The starting design is an antibody Fv set against a putative bacterial pterin-4-alpha-carbinolamine dehydratase.

Target sequence: MVGRRGQEGAMAADEDTIEPPHGWELTGDRLHRELEFADFTEAFAFMTRVAAEAERMDHHPDWSNSYNTVTIDLVSHDAGGLTSRDQALAEAINSLVDAPDDV

Starting design: VH: EVQLVQSGAEVKKPGASVKVSCKASGYTFTKSYMSWVRQAPGQRLEWMGYINPSSGETKYNEKFTGRVTITRDTSASTAYMELSSLRSEDTAVYYCARDKPSSALSLNGVYDYWGQGTLVTVSS VL: DIQMTQSPSSLSASVGDRVTITCRASQDVDGLVNWYQQKPGKAPKLLLYYTGKLQSGVPSRFSGSGSGTDYTLTISSLQPEDFATYFCQQALVAPYTFGGGTKVEIK

In silico complex, binder last:
Amino acid sequence: MVGRRGQEGAMAADEDTIEPPHGWELTGDRLHRELEFADFTEAFAFMTRVAAEAERMDHHPDWSNSYNTVTIDLVSHDAGGLTSRDQALAEAINSLVDAPDDV
Amino acid sequence: EVQLVQSGAEVKKPGASVKVSCKASGYTFTKSYMSWVRQAPGQRLEWMGYINPSSGETKYNEKFTGRVTITRDTSASTAYMELSSLRSEDTAVYYCARDKPSSALSLNGVYDYWGQGTLVTVSS
Amino acid sequence: DIQMTQSPSSLSASVGDRVTITCRASQDVDGLVNWYQQKPGKAPKLLLYYTGKLQSGVPSRFSGSGSGTDYTLTISSLQPEDFATYFCQQALVAPYTFGGGTKVEIK
């Protein structure tokens, strides 16, 4: 499509402006993180807290749990890629459990 | 083992500011979030906010509407809470509290160790 | 904000009694309720987190249960050192809110 700069720029601009928050990896068109807790109770409590944040923000993760491990992928399905909502949810998730850098 | 030692009691006039310190020892200061919680005489505990000591990132209870500032000095393993524009209803004991670690993560909102408390009296 | 309502506000009991304290949240908190003990002039002490997980060093006479909006702290056999005020707290969403407390007095 000749003259599609604005259309491509809008989607590309959203993806181009997404900086992965601490602990998240940009993999293809999504933000990815794996978290490990001491046990299942703490992992599931974490998932419950993320669900509450997701409902508040009206933005939900693609995720799974295996015992004490939670795997999370963030993407905006309605936009066909990453948006600032994905970054905001990643930051909200970090505020629940962030693993500080070794310093 | 784990200790949180706070600065001493303060008496302030309305409109002043107060800055309370909380020195951590017995663990790696940057590996757990630090929260501030206050308790007015005979009242319930009230969460004020937290800081990630590694990054300096904060979150505040909106009830304090920009009057609270939480900071830290990682080289001193010390967190600070400053409350400005003091009112008589700010008279309370102010606590720092550590968010409980889980593996390499922090369980924010679960407070396993507390400072001894700092009484701030605001007399009108 | 999630309101936490505790009852009773105070109670008196004898050493050896079973004591039950209740806490009701204004909305489902999905088991993310913690319990603290506070003695006069002292900071709170974590007893239980996430409903019934016992904090290290806390005696096994303390237990917690509940789901949805309704949670309880039970002291199976009250001891003289259990004279204190007890607070519940929800840990689901910030601001993390506390109950009004239950003062337990020993007869």

Numbering runs sequentially along each chain, and binder residues are marked heavy or light. The heavy CDR3 loop lies over target Leu35, Phe37 and Val97, while the light chain faces the target helix bearing Glu42, Ala45, Thr48 and Arg49. All structures, and all verdicts on stronger, weaker or unchanged binding, come from computation rather than measurement.

## Heavy 33 and 105

Heavy tyrosine 33 to arginine is paired with heavy leucine 105 to tryptophan. The tyrosine rests on target Asp98, and the leucine on target Leu35, Phe37, Val97 and Ala99. The pair is computed to be unfavorable and is dropped. Arginine forms a salt bridge with target Asp98 and tryptophan keeps most of the leucine's contacts, but heavy Leu107 leaves target Phe37, perhaps displaced by the large ring.

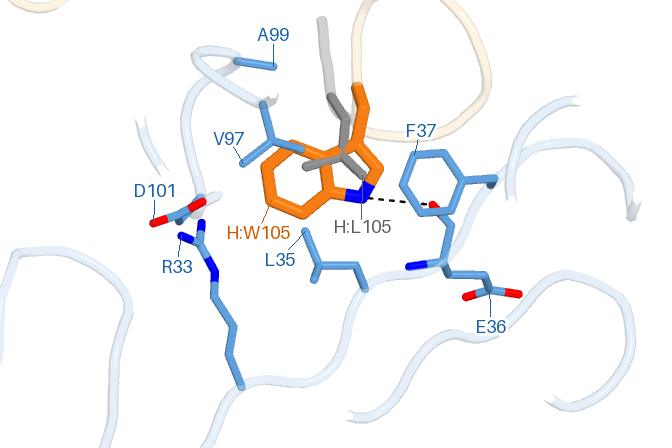
Heavy leucine 105 (gray) to tryptophan (orange), with target residues including Leu35, Phe37 and Val97 in blue. Each close-up shows one of several predicted models, with close polar atoms joined by dashes; a bond that most other predictions lack is treated as absent in the text.

## Heavy 33 and light 91

Heavy tyrosine 33 to arginine now accompanies light alanine 91 to valine, where the backbone hydrogen-bonds to target Arg49. This variant is computed to be favorable and becomes the parent sequence. Valine keeps that bond, while arginine pairs with target Asp98 and hydrogen-bonds to the backbone of target Asn94 and Ser95. Matching charges plausibly help, though neither replacement is tested alone.

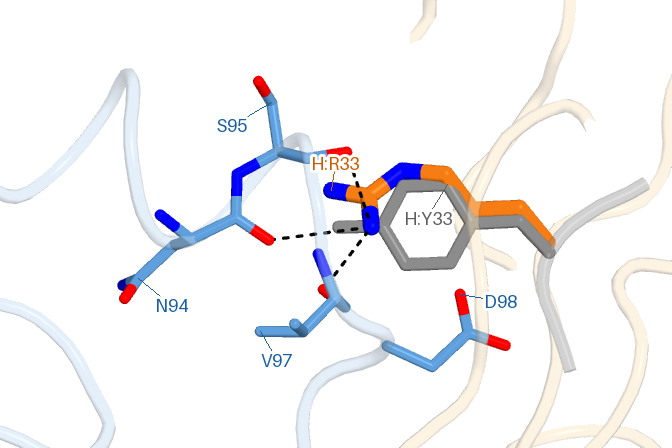
Heavy tyrosine 33 to arginine, beside target Asn94, Ser95 and Asp98.

## Heavy 105

Heavy leucine 105 to tryptophan is tried alone, at the contact with target Leu35, Phe37 and Val97. The result is computed to be unfavorable, so leucine stays. Tryptophan touches more of the target, but heavy Leu107 again loses target Phe37, and heavy Asn108 loses its backbone bond to target Leu96. The extra bulk seems to unsettle the neighboring loop residues.

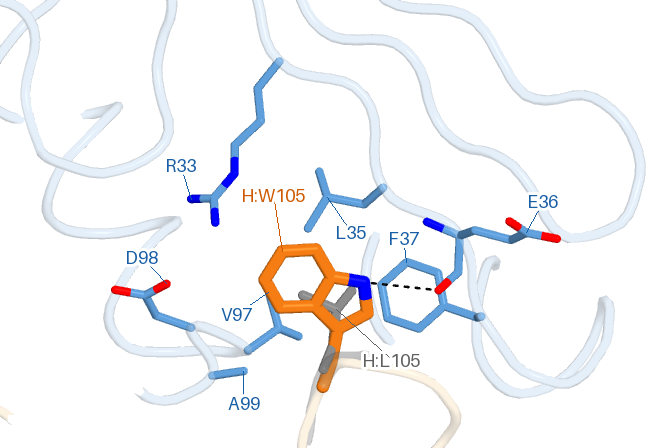
Heavy leucine 105 to tryptophan, among target Arg33, Leu35, Phe37 and Val97.

## Light 32

Light leucine 32 to arginine alters a side chain lying against target Ala45, Thr48 and Arg49. It is computed to be strongly unfavorable and is discarded. No reliable pose emerges; a long, positive side chain may fit poorly beside target Arg49.

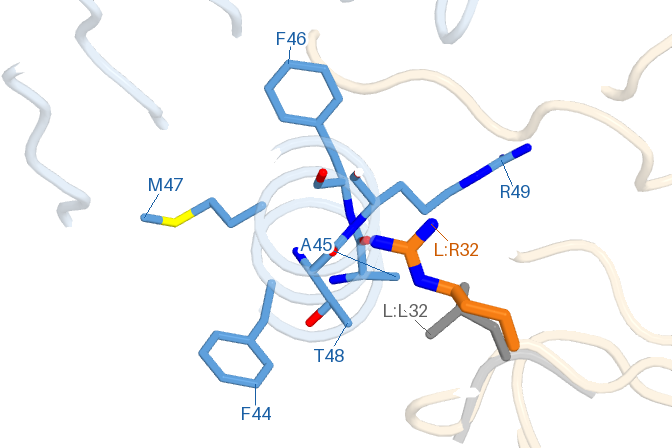
Light leucine 32 to arginine, with the variant laid onto the earlier pose near target Ala45, Thr48 and Arg49.

## Light 32

Light leucine 32 to asparagine puts a small polar group at the same helix contact. Computed to be favorable, it enters the parent sequence. Asparagine gives up target Ala45 but hydrogen-bonds to target Thr48 and stays against target Arg49, which light Val91 and Leu92 now also pack against. A compact, neutral amide probably suits these polar neighbors.

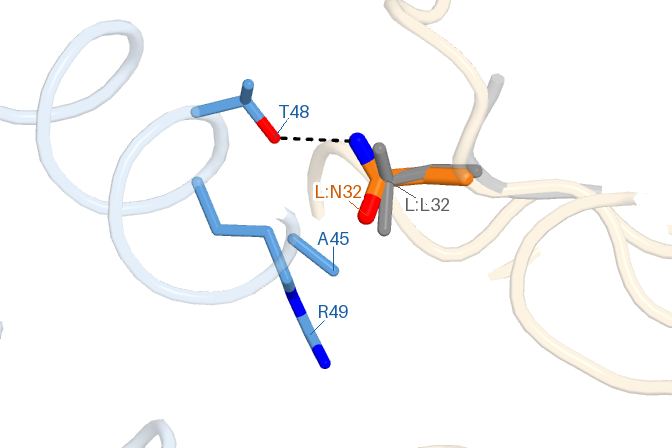
Light leucine 32 to asparagine, facing target Ala45, Thr48 and Arg49.

## Light 30

Light aspartate 30 to tyrosine changes another residue touching target Thr48. The replacement is computed to be favorable and is carried forward. Tyrosine touches the same threonine, possibly covering it better without placing a charge there. Farther away, heavy Thr28 and Lys31 gain hydrogen bonds to target Asp101 and Pro100, respectively, while other heavy-chain polar contacts disappear, so the cause is uncertain.

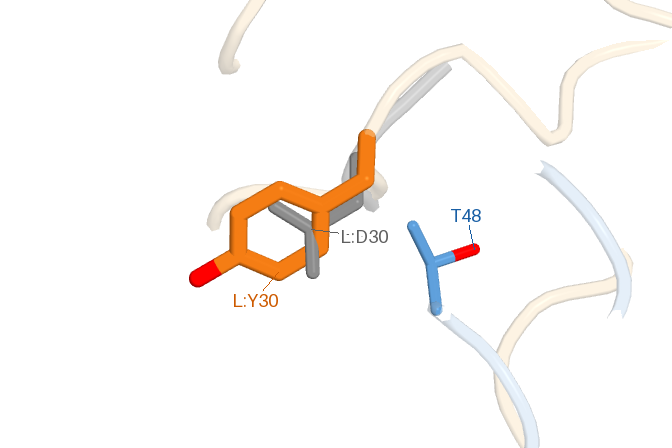
Light aspartate 30 to tyrosine, next to target Thr48.

## Heavy 31

Heavy lysine 31 to phenylalanine replaces a residue that bonds to the backbone of target Pro100 and leans on target Asp101. This is computed to be unfavorable, and lysine remains. The ring only grazes target Ala99 and Pro100. It offers neither a hydrogen-bond donor nor a positive charge, which likely matters beside this acidic tail.

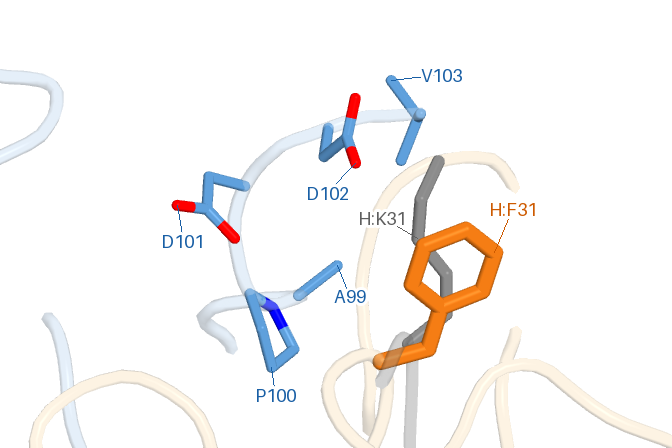
Heavy lysine 31 to phenylalanine, along target Ala99 through Val103.

## Heavy 107 and light 50

This variant combines heavy leucine 107 to tryptophan with light tyrosine 50 to aspartate. The leucine nestles among target Phe37, Ala45, Phe46, Arg49 and Leu96, and the tyrosine covers target Glu42 and Ala45. Together they are computed to be strongly unfavorable, and neither is kept. The pose shifts, tryptophan misses both phenylalanines, and aspartate makes little contact. Crowding of the pocket or repulsion from target Glu42 could be responsible.

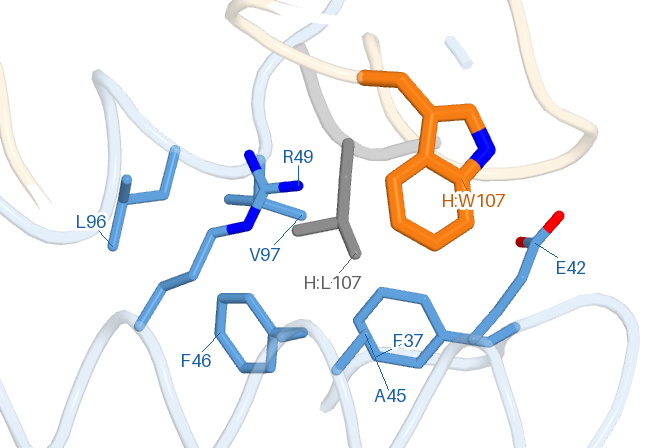
Heavy leucine 107 to tryptophan, near target Phe37, Glu42, Phe46 and Arg49.

## Light 32

Light asparagine 32 to tyrosine exchanges the amide that bonds to target Thr48 and touches target Arg49. The change is computed to be strongly unfavorable, leaving the parent sequence as it is. As with arginine, the complex cannot be placed with confidence, suggesting too little room for a large side chain.

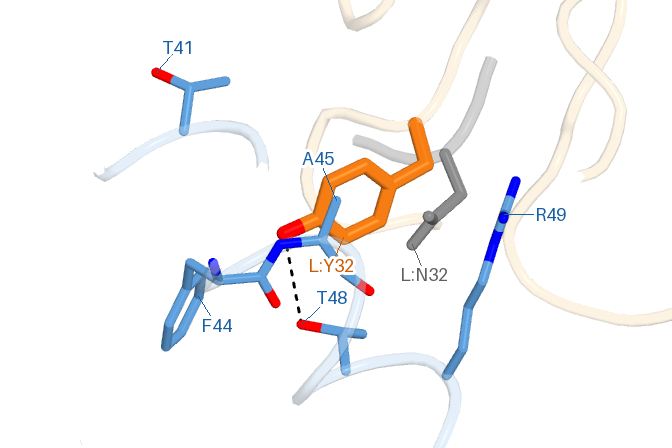
Light asparagine 32 to tyrosine, with target Phe44, Ala45, Thr48 and Arg49.

## Heavy 108 and light 50

Heavy asparagine 108 to tryptophan comes with light tyrosine 50 to histidine. The asparagine hydrogen-bonds to target Arg49, Ser95 and Leu96, while the tyrosine lies on target Glu42 and Ala45. The combination is computed to be strongly unfavorable and is set aside. Tryptophan retains only the backbone bond to target Arg49, and histidine trades target Glu42 for Thr41. The lost hydrogen bonds are a likely cause, although the two effects cannot be separated.

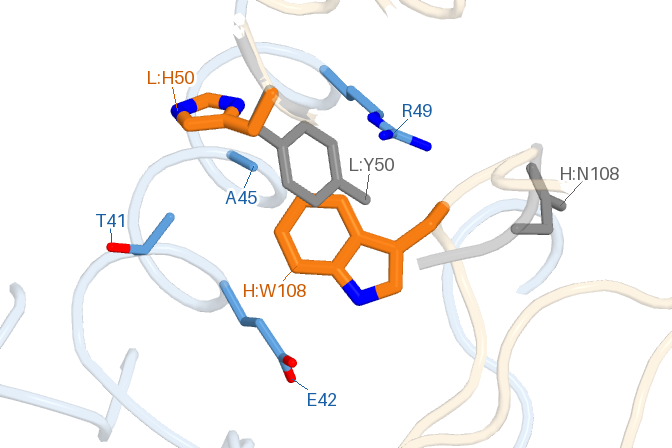
Heavy asparagine 108 to tryptophan and light tyrosine 50 to histidine, with the old binder laid onto the new pose by target Thr41, Glu42, Ala45 and Arg49.

## Heavy 105

Heavy leucine 105 to tyrosine revisits a residue now touching target Leu35, Phe37, Val97 and Pro100. It is computed to be about neutral, so the parent sequence keeps leucine. Tyrosine preserves those contacts and adds a hydrogen bond to target Arg33, without evident benefit. This patch apparently accepts a single ring more readily than tryptophan's fused pair.

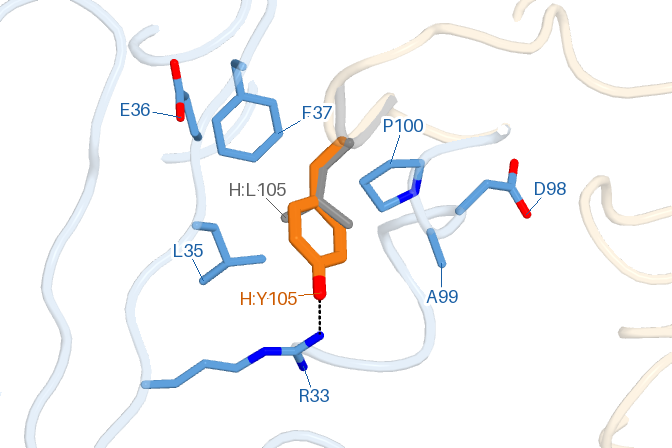
Heavy leucine 105 to tyrosine, beside target Arg33, Leu35, Phe37 and Pro100.

## Light 32

Light asparagine 32 to isoleucine makes the partner of target Thr48 and Arg49 nonpolar. This variant is computed to be unfavorable and is not adopted. Isoleucine touches target Ala45, Thr48 and Arg49, as the original leucine did, but the hydrogen bond is gone and the pose moves. Packing alone seems to be worth less here.

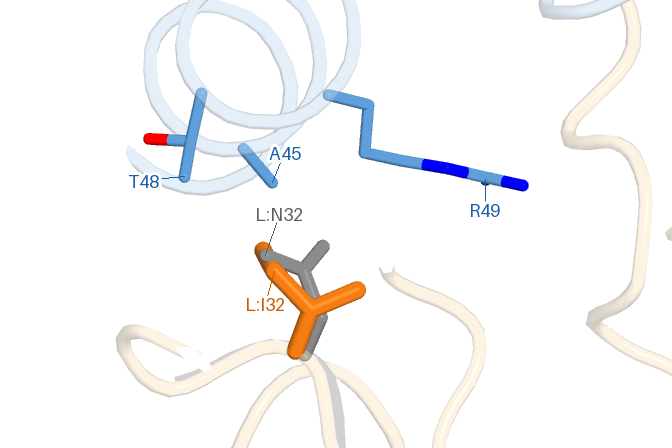
Light asparagine 32 to isoleucine, against target Ala45, Thr48 and Arg49.

## Light 91

Light valine 91 to tryptophan enlarges a residue whose backbone bonds to target Arg49. The effect is computed to be strongly unfavorable, and valine stays. Tryptophan keeps the bond and reaches target Ala45, but the binder shifts, and heavy Thr28 and Lys31 lose their bonds to the target's tail. The ring may act as a wedge.

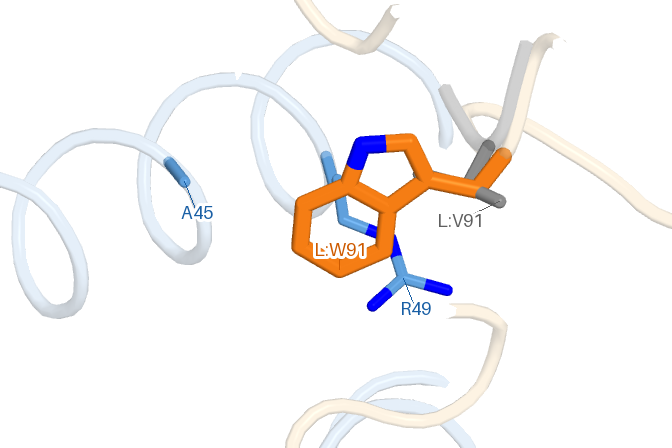
Light valine 91 to tryptophan, by target Ala45 and Arg49.

## Heavy 107

Heavy leucine 107 to proline changes the occupant of the pocket lined by target Phe37, Ala45, Phe46, Arg49 and Leu96. Computed to be strongly unfavorable, it is dropped. Proline still meets both phenylalanines but loses the rest of that lining. It probably fills the space poorly and may also constrain the loop's backbone.

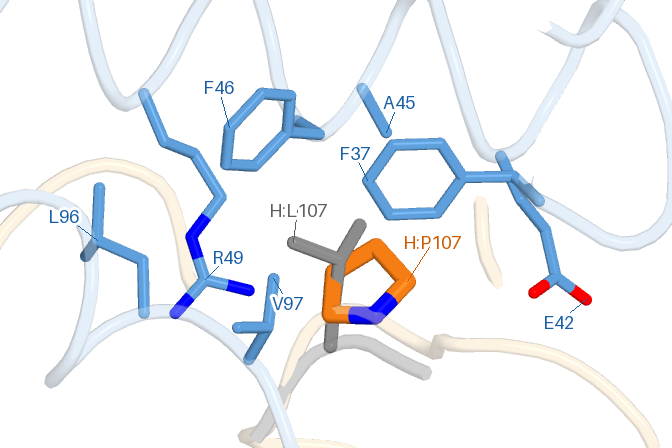
Heavy leucine 107 to proline, among target Phe37, Ala45, Phe46 and Leu96.

## Heavy 103 and 107

Heavy serine 103 to asparagine is joined by heavy leucine 107 to arginine. The serine only brushes target Pro100, Asp101 and Val103, while the leucine fills its pocket. This pair is computed to be strongly unfavorable and is not retained. In the altered pose, asparagine has no consistent contact, and arginine leaves the pocket for a salt bridge with target Glu42. Lost hydrophobic packing would fit the other heavy 107 variants, though asparagine may contribute.

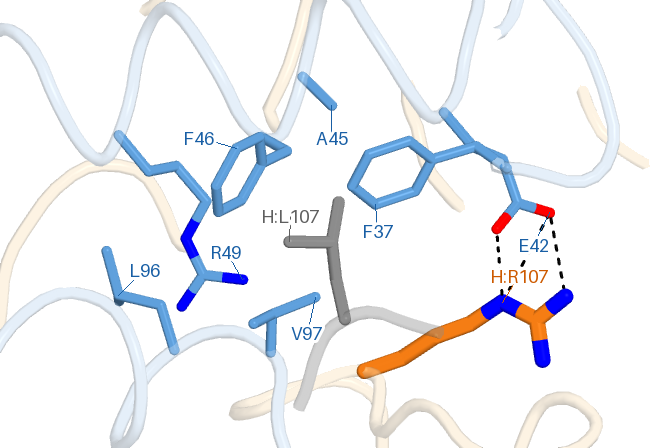
Heavy leucine 107 to arginine, near target Phe37, Glu42, Phe46 and Leu96.

## The resulting design

The best design carries heavy tyrosine 33 to arginine, light aspartate 30 to tyrosine, light leucine 32 to asparagine and light alanine 91 to valine. It is computed to be far more favorable than the start, with a confidently predicted interface.

Final design: VH: EVQLVQSGAEVKKPGASVKVSCKASGYTFTKSRMSWVRQAPGQRLEWMGYINPSSGETKYNEKFTGRVTITRDTSASTAYMELSSLRSEDTAVYYCARDKPSSALSLNGVYDYWGQGTLVTVSS VL: DIQMTQSPSSLSASVGDRVTITCRASQDVYGNVNWYQQKPGKAPKLLLYYTGKLQSGVPSRFSGSGSGTDYTLTISSLQPEDFATYFCQQVLVAPYTFGGGTKVEIK

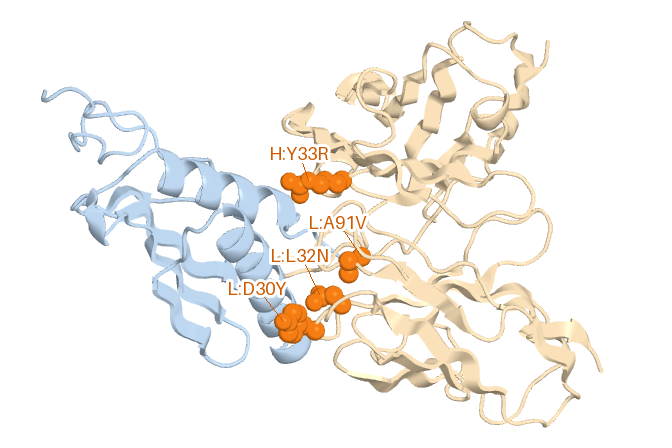
The final complex, with the target pale blue, the binder pale orange and side chains that differ from the start as orange spheres.

The predictions favor a moderately sized hydrophobic center: heavy Leu107 in the pocket around target Phe37 and Phe46, and leucine or tyrosine at heavy 105. Around it they favor matched polar partners, with light Asn32 at target Thr48 and heavy Lys31 at the acidic tail, along with tyrosine over aspartate at light 30. Heavy Arg33 at target Asp98, heavy Asn108 and light Val91 at target Arg49, and light Tyr50 over the helix also belong to the preferred pattern, though their support comes mainly from paired replacements.

The predictions disfavor arginine or tyrosine at light 32, tryptophan at heavy 105 or light 91, phenylalanine at heavy 31, and every tested variant that gives up heavy Leu107. On this surface, added local contact appears not to pay when it disturbs the rest of the interface.